The target is a cytidine deaminase from Bacteroidales.

Target sequence: MKQKVIETIVNIYRFTELEPEIQVLITKAKEQTKNSYAPYSKFHVGAAVLLENGALFLGSNQENAAFPAGICAERVALSYANSEYPNEPVKAIAIAAYAQQEFSAQPVAPCGICRQSLLEVERRFQSPISIYLFGTEYIYHISSAEKLLPMAFSLDKNEA

Starting minibinder: GQLRIRFVLNGDHTPEQLAEANRLAQEMIDLAMQAPDPRARRRMRVVARMLRARGVDVPVTLN

Structure prediction before any mutation:
């Protein structure tokens, strides 16, 4: 096969267009920004993970003066969820950012480490994770973590 | 509404080529989410050129 096509689609919704379950998830992510410890960046992130069994797990970023010792909101929520329910697929995650006394107008994508963490779980359970990114006017939706790392699959195979 | 970004991989790629292409593709997606910001659009053109040099075409996309 000489050519491969990969397409990433970002769906754009207003909050009111989303199903109630997702609206709750986004609201929980926004609330979590208040629990953030971010004295260095002043960029407060909240995350909410919804498992297929309906359980919710929340997280907020916890920075560290030694930057590698910090942890993003998504990884807090995801790791806790996997520790409590090691055999449950993740259905969805919502992410919100708060800085300069307001929520971000533009949706904020997860960092590379968080994308890789989500991809690991998605592949482990062979179940796509819907990703919802909060913005004050629009919510961005990506249908799987793989779509945020479009060539990551080949990267894993080449390590063997 | 939708944003749509397509990547066309031509030929075989080494692990190193795919790792770099993957980083650039991630940046392209993030920049598309920031459009119509003119700075983001300028950077998208640069990143598209860098991807093309690595055997990955990014055809015209709807923003």
């Amino acid at each position: 096969m000489k050519q491969k096509v990969i397409e990433t689609i970002v769906n754009i919704y207003r909050f009111t267009e989303l199903e109630p379950e997702i609206q709750v998830l986004i609201t929980k992510a926004k609330e979590q920004t208040k629990n953030s410890y971010a004295p260095y960046s002043k960029f407060h992130v909240g995350a909410a993970v919804l498992l297929e069994n309906g359980a919710l797990f929340l997280g907020s970023n916890q920075e560290n003066a030694a930057f590698p010792a910090g942890i993003c909101a998504e990884r807090v929520a995801l790791s806790y969820a996997n520790s409590e329910y090691p055999n449950e697929p993740v259905k969805a995650i919502a992410i919100a950012a708060y800085a300069q006394q307001e929520f971000s107008a533009q949706p904020v994508a997860p960092c590379g480490i968080c994308r890789q963490s989500l991809l690991e779980v998605e592949r482990r359970f062979q179940s796509p994770i819907s990703i919802y990114l909060f913005g004050t006017e629009y919510i961005y939706h990506i249908s799987s973590a793989e779509k945020l790392l479009p060539m990551a699959f080949s990267l894993d195979k080449n390590e063997a | 509404g939708q944003l749509r970004i397509r990547f066309v991989l031509n030929g075989d790629h080494t692990p190193e080529q795919l790792a770099e292409a993957n980083r650039l593709a991630q940046e392209m997606i993030d920049l598309a989410m920031q459009a119509p910001d003119p700075r983001a659009r300028r950077r998208m053109r640069v990143v598209a050129r860098m991807l093309r040099a690595r055997g990955v075409d990014v055809p015209v996309t709807l923003n």

Every structure and every effect on binding described here is computed, not measured.

## Mutant 1

L3M, I5Y and Q26Y alter the starting design, the initial baseline. In the binder's first strand, L3 and I5 pair through their backbones with target V10 and T8, and L3 lies against target V10 and I12. Helical Q26 rests on target R115 and L149. The result is a large predicted loss. No reliable complex emerges, so crowding by the tyrosines is only a conjecture.

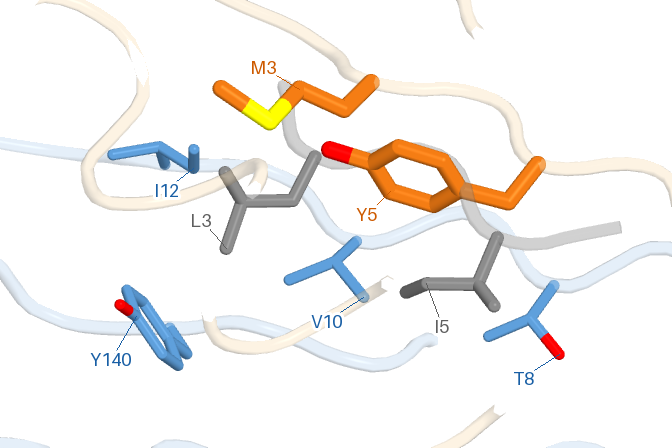
L3M and I5Y near target T8, V10 and I12, with old side chains gray, new ones orange and target residues blue. Here and below, any dashes link polar atoms that lie close in one sampled model; the text goes by what most predictions agree on, which may be fewer bonds.

## Mutant 2

This mutant combines G1A, L9F and P15L. G1 and L9 pair with target I12 and K4, L9 also touches target I6 and M151, and P15 has no stable partner. A predicted loss follows. A1 and F9 keep those contacts and L15 grazes target L155, but binder F7 and A25 leave target M151. The larger ring may disturb the packing around this methionine.

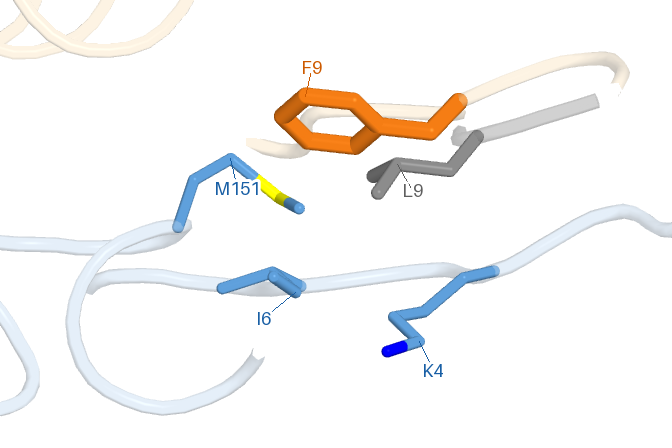
L9F with target K4, I6 and M151.

## Mutant 3

R4W replaces a salt bridge partner of target E7, while M33S shortens a helix residue that covers target V10, L133 and Y140. The predicted loss is large, and the binder has no dependable placement. Removing either the charge pair or the hydrophobic cover could be responsible.

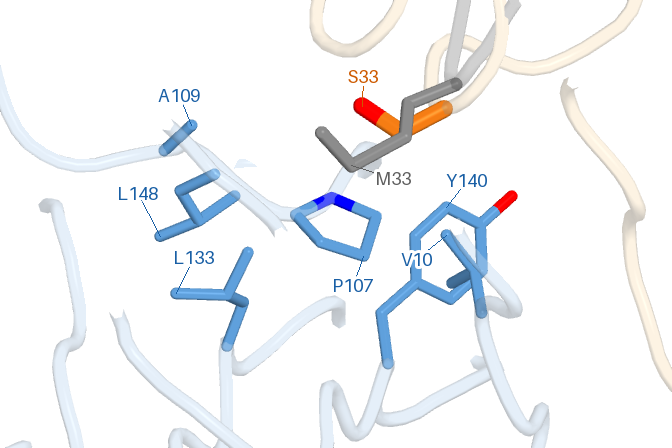
M33S near target V10, L133 and Y140.

## Mutant 4

P15S and A21F fall in the first helix, where P15 makes no lasting contact and A21 only brushes target M151. Together they give a predicted loss. S15 skims target L155 and F21 reaches M151, but binder A25 loses that methionine and Q26 stops packing against target R115. The added bulk perhaps displaces the helix.

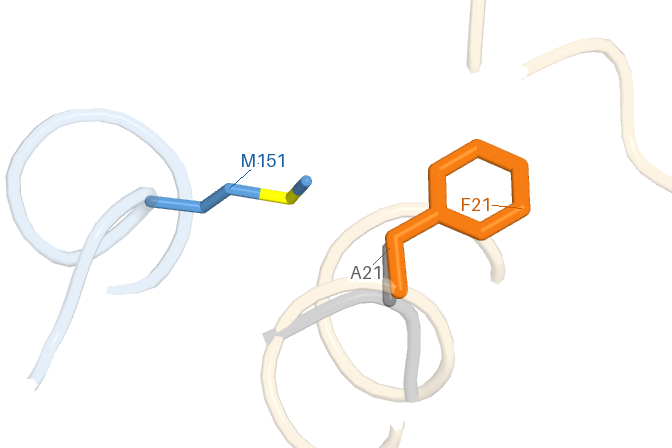
A21F beside target M151.

## Mutant 5

I5A trims a residue whose backbone pairs with target T8, and A19I enlarges one without a steady partner. The outcome is a predicted loss. Pairing survives, and binder D12 and V56 pick up target K2 and M151, while R6 loses its salt bridge to target E7. These shifts give no clear explanation, though alanine may support the strand less well than isoleucine.

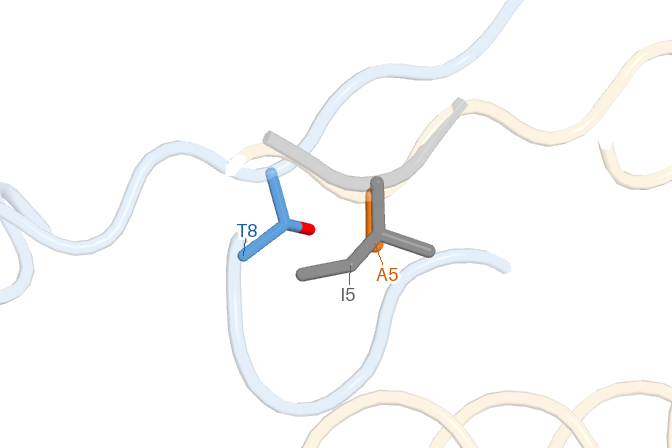
I5A opposite target T8.

## Mutant 6

L3E and R4Y replace the leucine lying on target V10 and I12 and the arginine touching target E7 and I9. A large predicted loss results. E3 keeps its backbone pairing and I12 but no longer packs against V10, and Y4 retains only I9. A charge on a hydrophobic surface and a missing salt bridge probably both hurt.

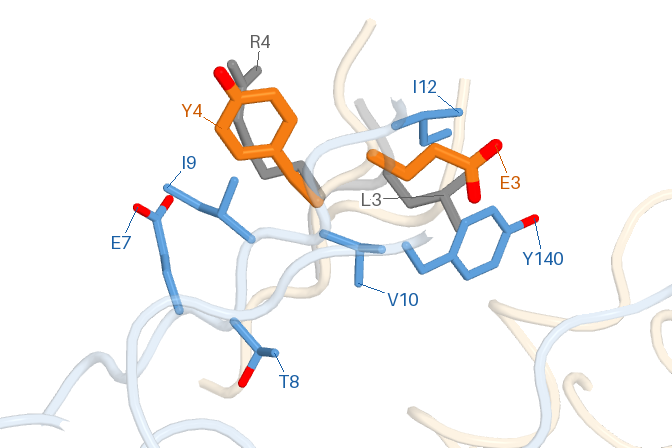
L3E and R4Y with target E7, I9, V10 and I12.

## Mutant 7

Q26M and D30T are on the first helix, where Q26 meets target R115 and L149 and D30 forms a salt bridge with R115. The pair brings a predicted gain and becomes the baseline. M26 keeps both partners, adds target G112 and hydrogen-bonds to R115 through the backbone, while T30 also hydrogen-bonds to R115. Binder M33 gains target A109 but gives up V10 and a hydrogen bond to Y140. A flexible, nonpolar methionine plausibly fits this site better, although neither edit is tested alone.

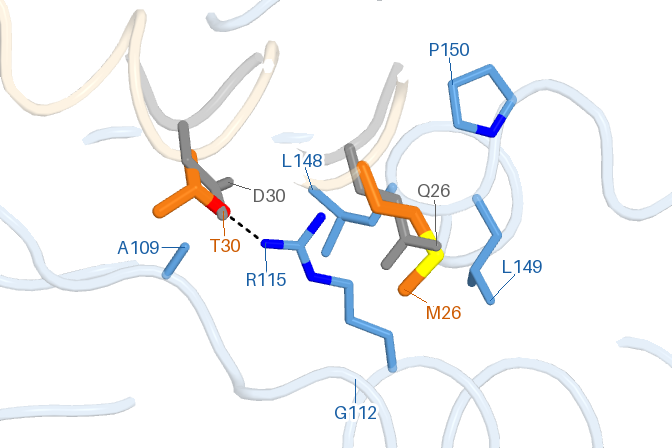
Q26M and D30T with target G112, R115 and L149.

## Mutant 8

The edits are F7Y, L9K and L18F. F7 covers target P150 and M151, L9 covers target I6 and M151, and L18 touches target L155. They produce a large predicted loss. Y7 keeps its partners and adds I6, F18 moves to target S154, and K9 retains only backbone pairing. Placing a charged lysine in this hydrophobic cluster is a likely cause.

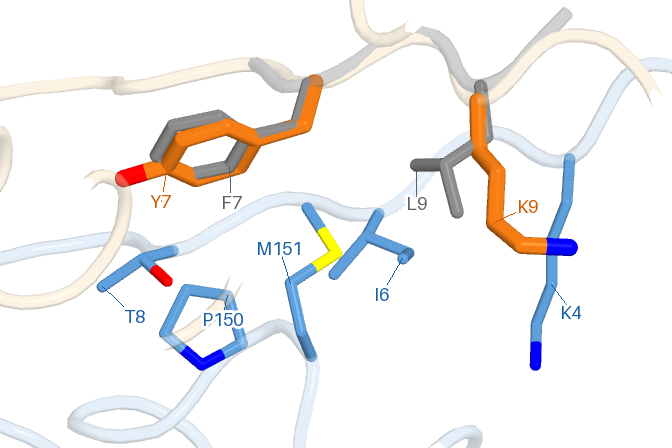
F7Y and L9K near target I6, P150 and M151.

## Mutant 9

G1D, L18A and I29A change the glycine paired with target I12, the leucine on target L155 and the isoleucine nestled among target T8, L148 and P150. The predicted loss is large, with no trustworthy pose. Shortening I29 could leave a cavity, but its share cannot be separated.

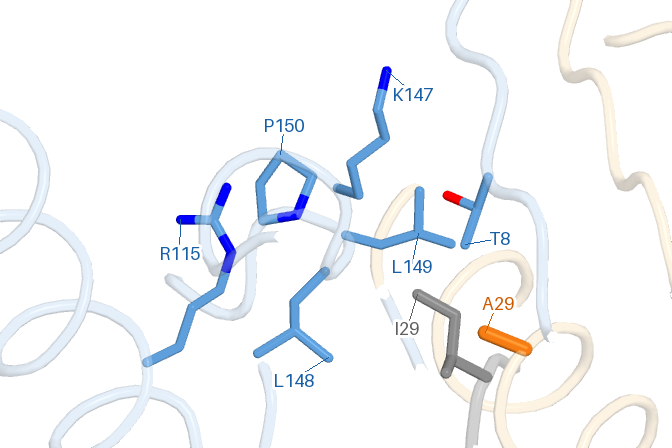
I29A near target T8, L148 and P150.

## Mutant 10

Here V8T accompanies P36E and P59S. Binder V8 touches target Q3 and V5, loop residue P36 grazes target Q106, and P59 in the second strand has no steady partner. The combination yields a predicted gain and is carried forward as the baseline. Binder T8 keeps only Q3, S59 stays uninvolved, and L3 loses target I12 and Y140. E36 now lies against Q106 and hydrogen-bonds to it, which may help, though effects on the binder's own fold are also possible.

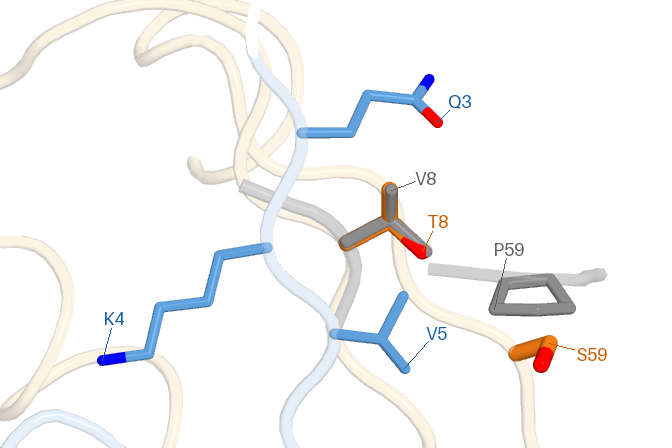
V8T and P59S, with target Q3, K4 and V5.

## Mutant 11

F7H and A25I alter residues that both sit against target P150 and M151. This gives a predicted loss. H7 keeps only its backbone pairing, I25 keeps only P150, and binder M26 slips from target G112. Histidine may be too polar for this patch, and isoleucine too bulky for the gap.

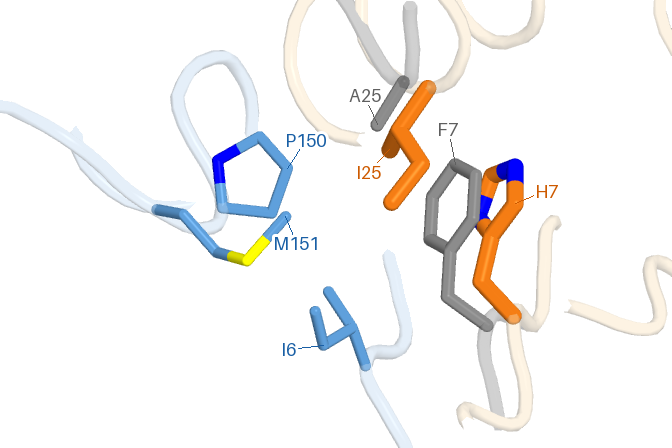
F7H and A25I near target I6, P150 and M151.

## Mutant 12

R6K changes the residue that touches target V5 and bridges to target E7, while L9F revisits the leucine on target I6 and M151. A predicted loss ensues. K6 keeps V5 but not the salt bridge. F9 holds its contacts, yet binder F7 and A25 leave M151 as in mutant 2, strengthening the suspicion that the ring crowds them.

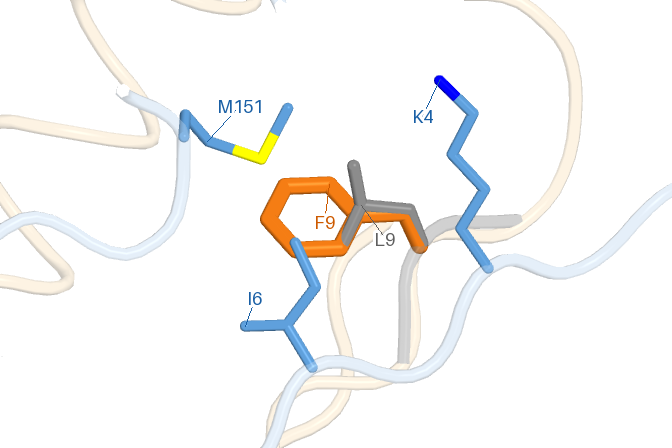
L9F beside target K4, I6 and M151.

## Mutant 13

L3A, P15I and L18Y replace the leucine on target V10, an unengaged proline and the leucine now on target S154. The mutant shows a predicted loss. A3 keeps only backbone pairing, I15 finds no partner, and Y18 shifts to target M151 and L155. Uncovering V10 may matter, as in mutant 6.

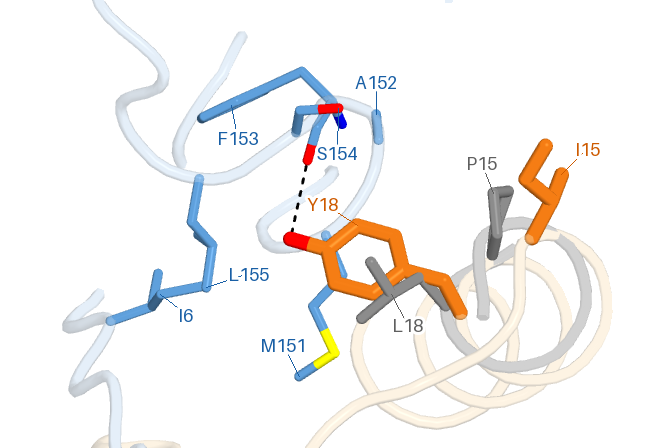
L18Y and P15I, with target M151, S154 and L155.

## Mutant 14

I5D, A19F and M26F affect the residue paired with target T8, an alanine without stable contacts, and the methionine among target G112, R115 and L149. A large predicted loss follows. D5 still pairs and F19 remains unengaged, but F26 keeps only R115, and binder T30 loses its hydrogen bond there. A rigid ring may fit poorly, and aspartate generally destabilizes strands.

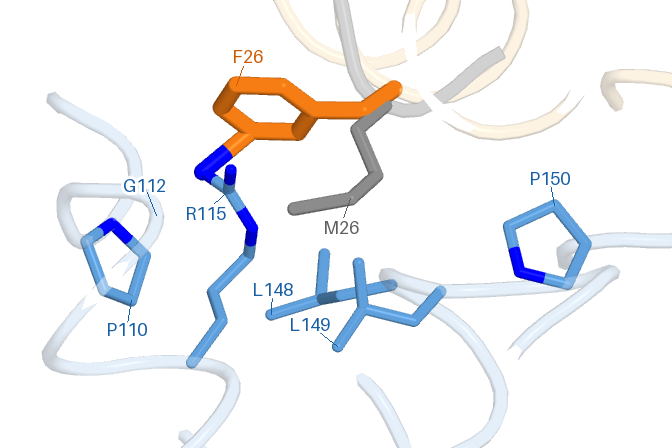
M26F near target G112, R115 and L149.

## Mutant 15

This mutant carries Q2F, L18I and N22D. Q2 touches target I9 and hydrogen-bonds to target N11, L18 rests on target S154, and N22 hydrogen-bonds to the backbone of target M151. Predicted binding is essentially unchanged, and the baseline stands. F2 keeps only I9, I18 moves to target L155, and D22 keeps its hydrogen bond while adding target L149. These positions seem tolerant, unless opposing effects cancel.

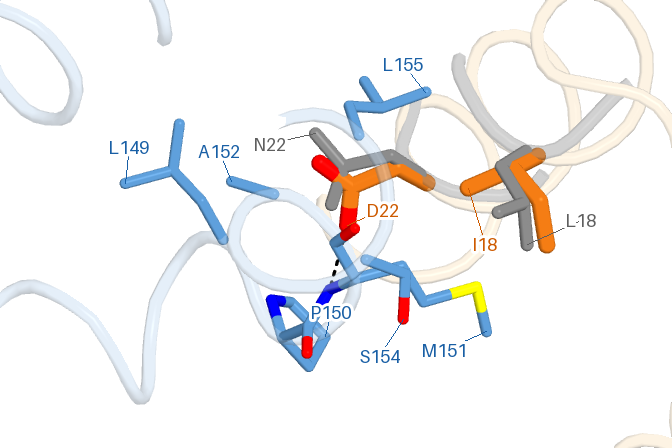
N22D and L18I with target L149, M151, S154 and L155.

## Mutant 16

N22D returns with M33N and L62I. N22 contacts target M151, M33 covers target A109, L133, Y140 and I142, and L62 brushes target I12. The predicted loss is large. N33 abandons its patch for target I12 and Y138, D22 loses the hydrogen bond to M151, and I62 has no steady partner. Since N22D is tolerated in mutant 15, the polar residue at 33 is the leading suspect, consistent with mutant 3.

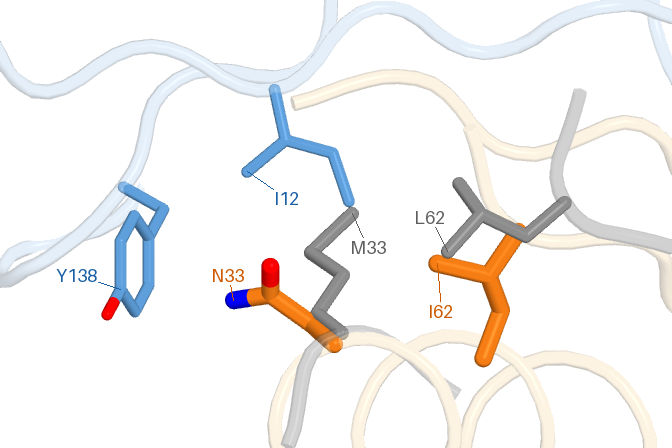
M33N and L62I near target I12 and Y138, with the old binder laid onto the new pose.

## Mutant 17

Q2R, L9F and M26A replace residues touching target I9 and N11, I6 and M151, and G112, R115 and L149, respectively. The result is a predicted loss. R2 preserves its contacts, but A26 keeps only the backbone hydrogen bond to R115, and binder F7, F9 and A25 all lose M151. Poorer packing at both hydrophobic sites is the probable reason.

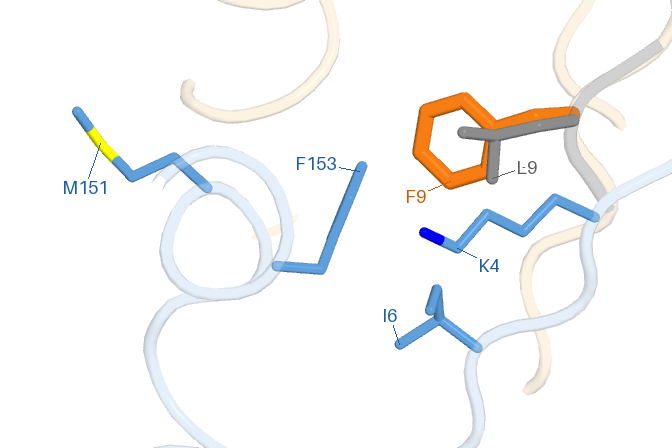
L9F near target I6, M151 and F153.

## Mutant 18

R6V, E36D and L62K change the arginine bridging to target E7, the glutamate bonded to target Q106 and the leucine grazing target I12. There is no appreciable predicted gain or loss, so the baseline is retained. V6 only skims the target strand, D36 keeps the hydrogen bond, and K62 stays peripheral. The R6 salt bridge thus appears dispensable, which points toward L9F as the problem in mutant 12.

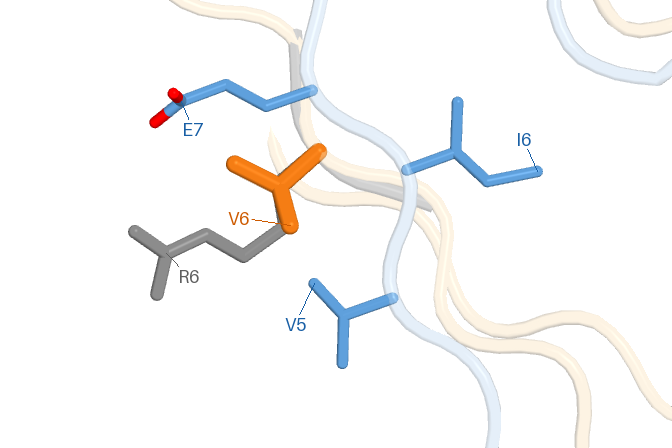
R6V opposite target V5, I6 and E7.

## The best design

Mutant 10 is the best overall. It carries V8T, Q26M, D30T, P36E and P59S, and shows a large predicted gain over the start, with a confidently modelled interface.

Final sequence: GQLRIRFTLNGDHTPEQLAEANRLAMEMITLAMQAEDPRARRRMRVVARMLRARGVDVSVTLN

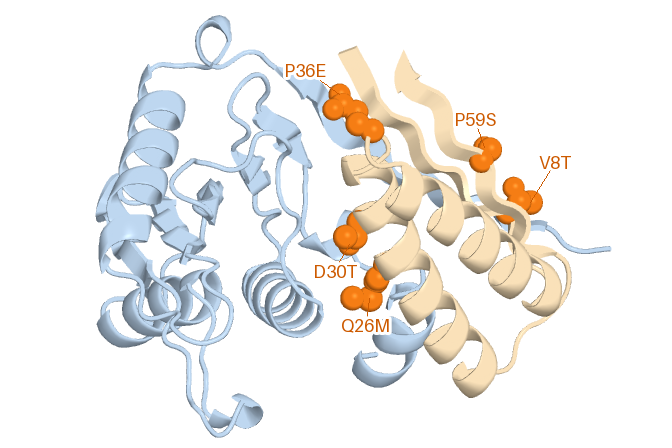
The final complex, with the target pale blue, the binder pale orange and side chains that differ from the start as orange spheres.

The predictions favor a binder strand that pairs with the target from K2 to I12, beside a helix that covers the adjoining hydrophobic surface. Because edits always come in groups, preferences at single positions are inferences. Along the binder strand, these are leucine at 3 against target V10, arginine at 4 for target E7, isoleucine at 5, and F7 and L9 around target I6, P150 and M151.

On the binder helix, the models prefer a small A25, a flexible M26 by target G112, R115 and L149, a hydrogen-bonding T30, and sizeable hydrophobic residues at 29 and 33, facing target L148 and P150, and L133, Y140 and I142. An acidic residue at 36 suits target Q106, while binder positions 2, 6, 22 and 62 allow some variation. The predictions disfavor polar or charged side chains at binder 3, 5, 7, 9 and 33, aromatic rings at 9, 21 and 26, added bulk at 25, and trimming the hydrophobic contacts to alanine.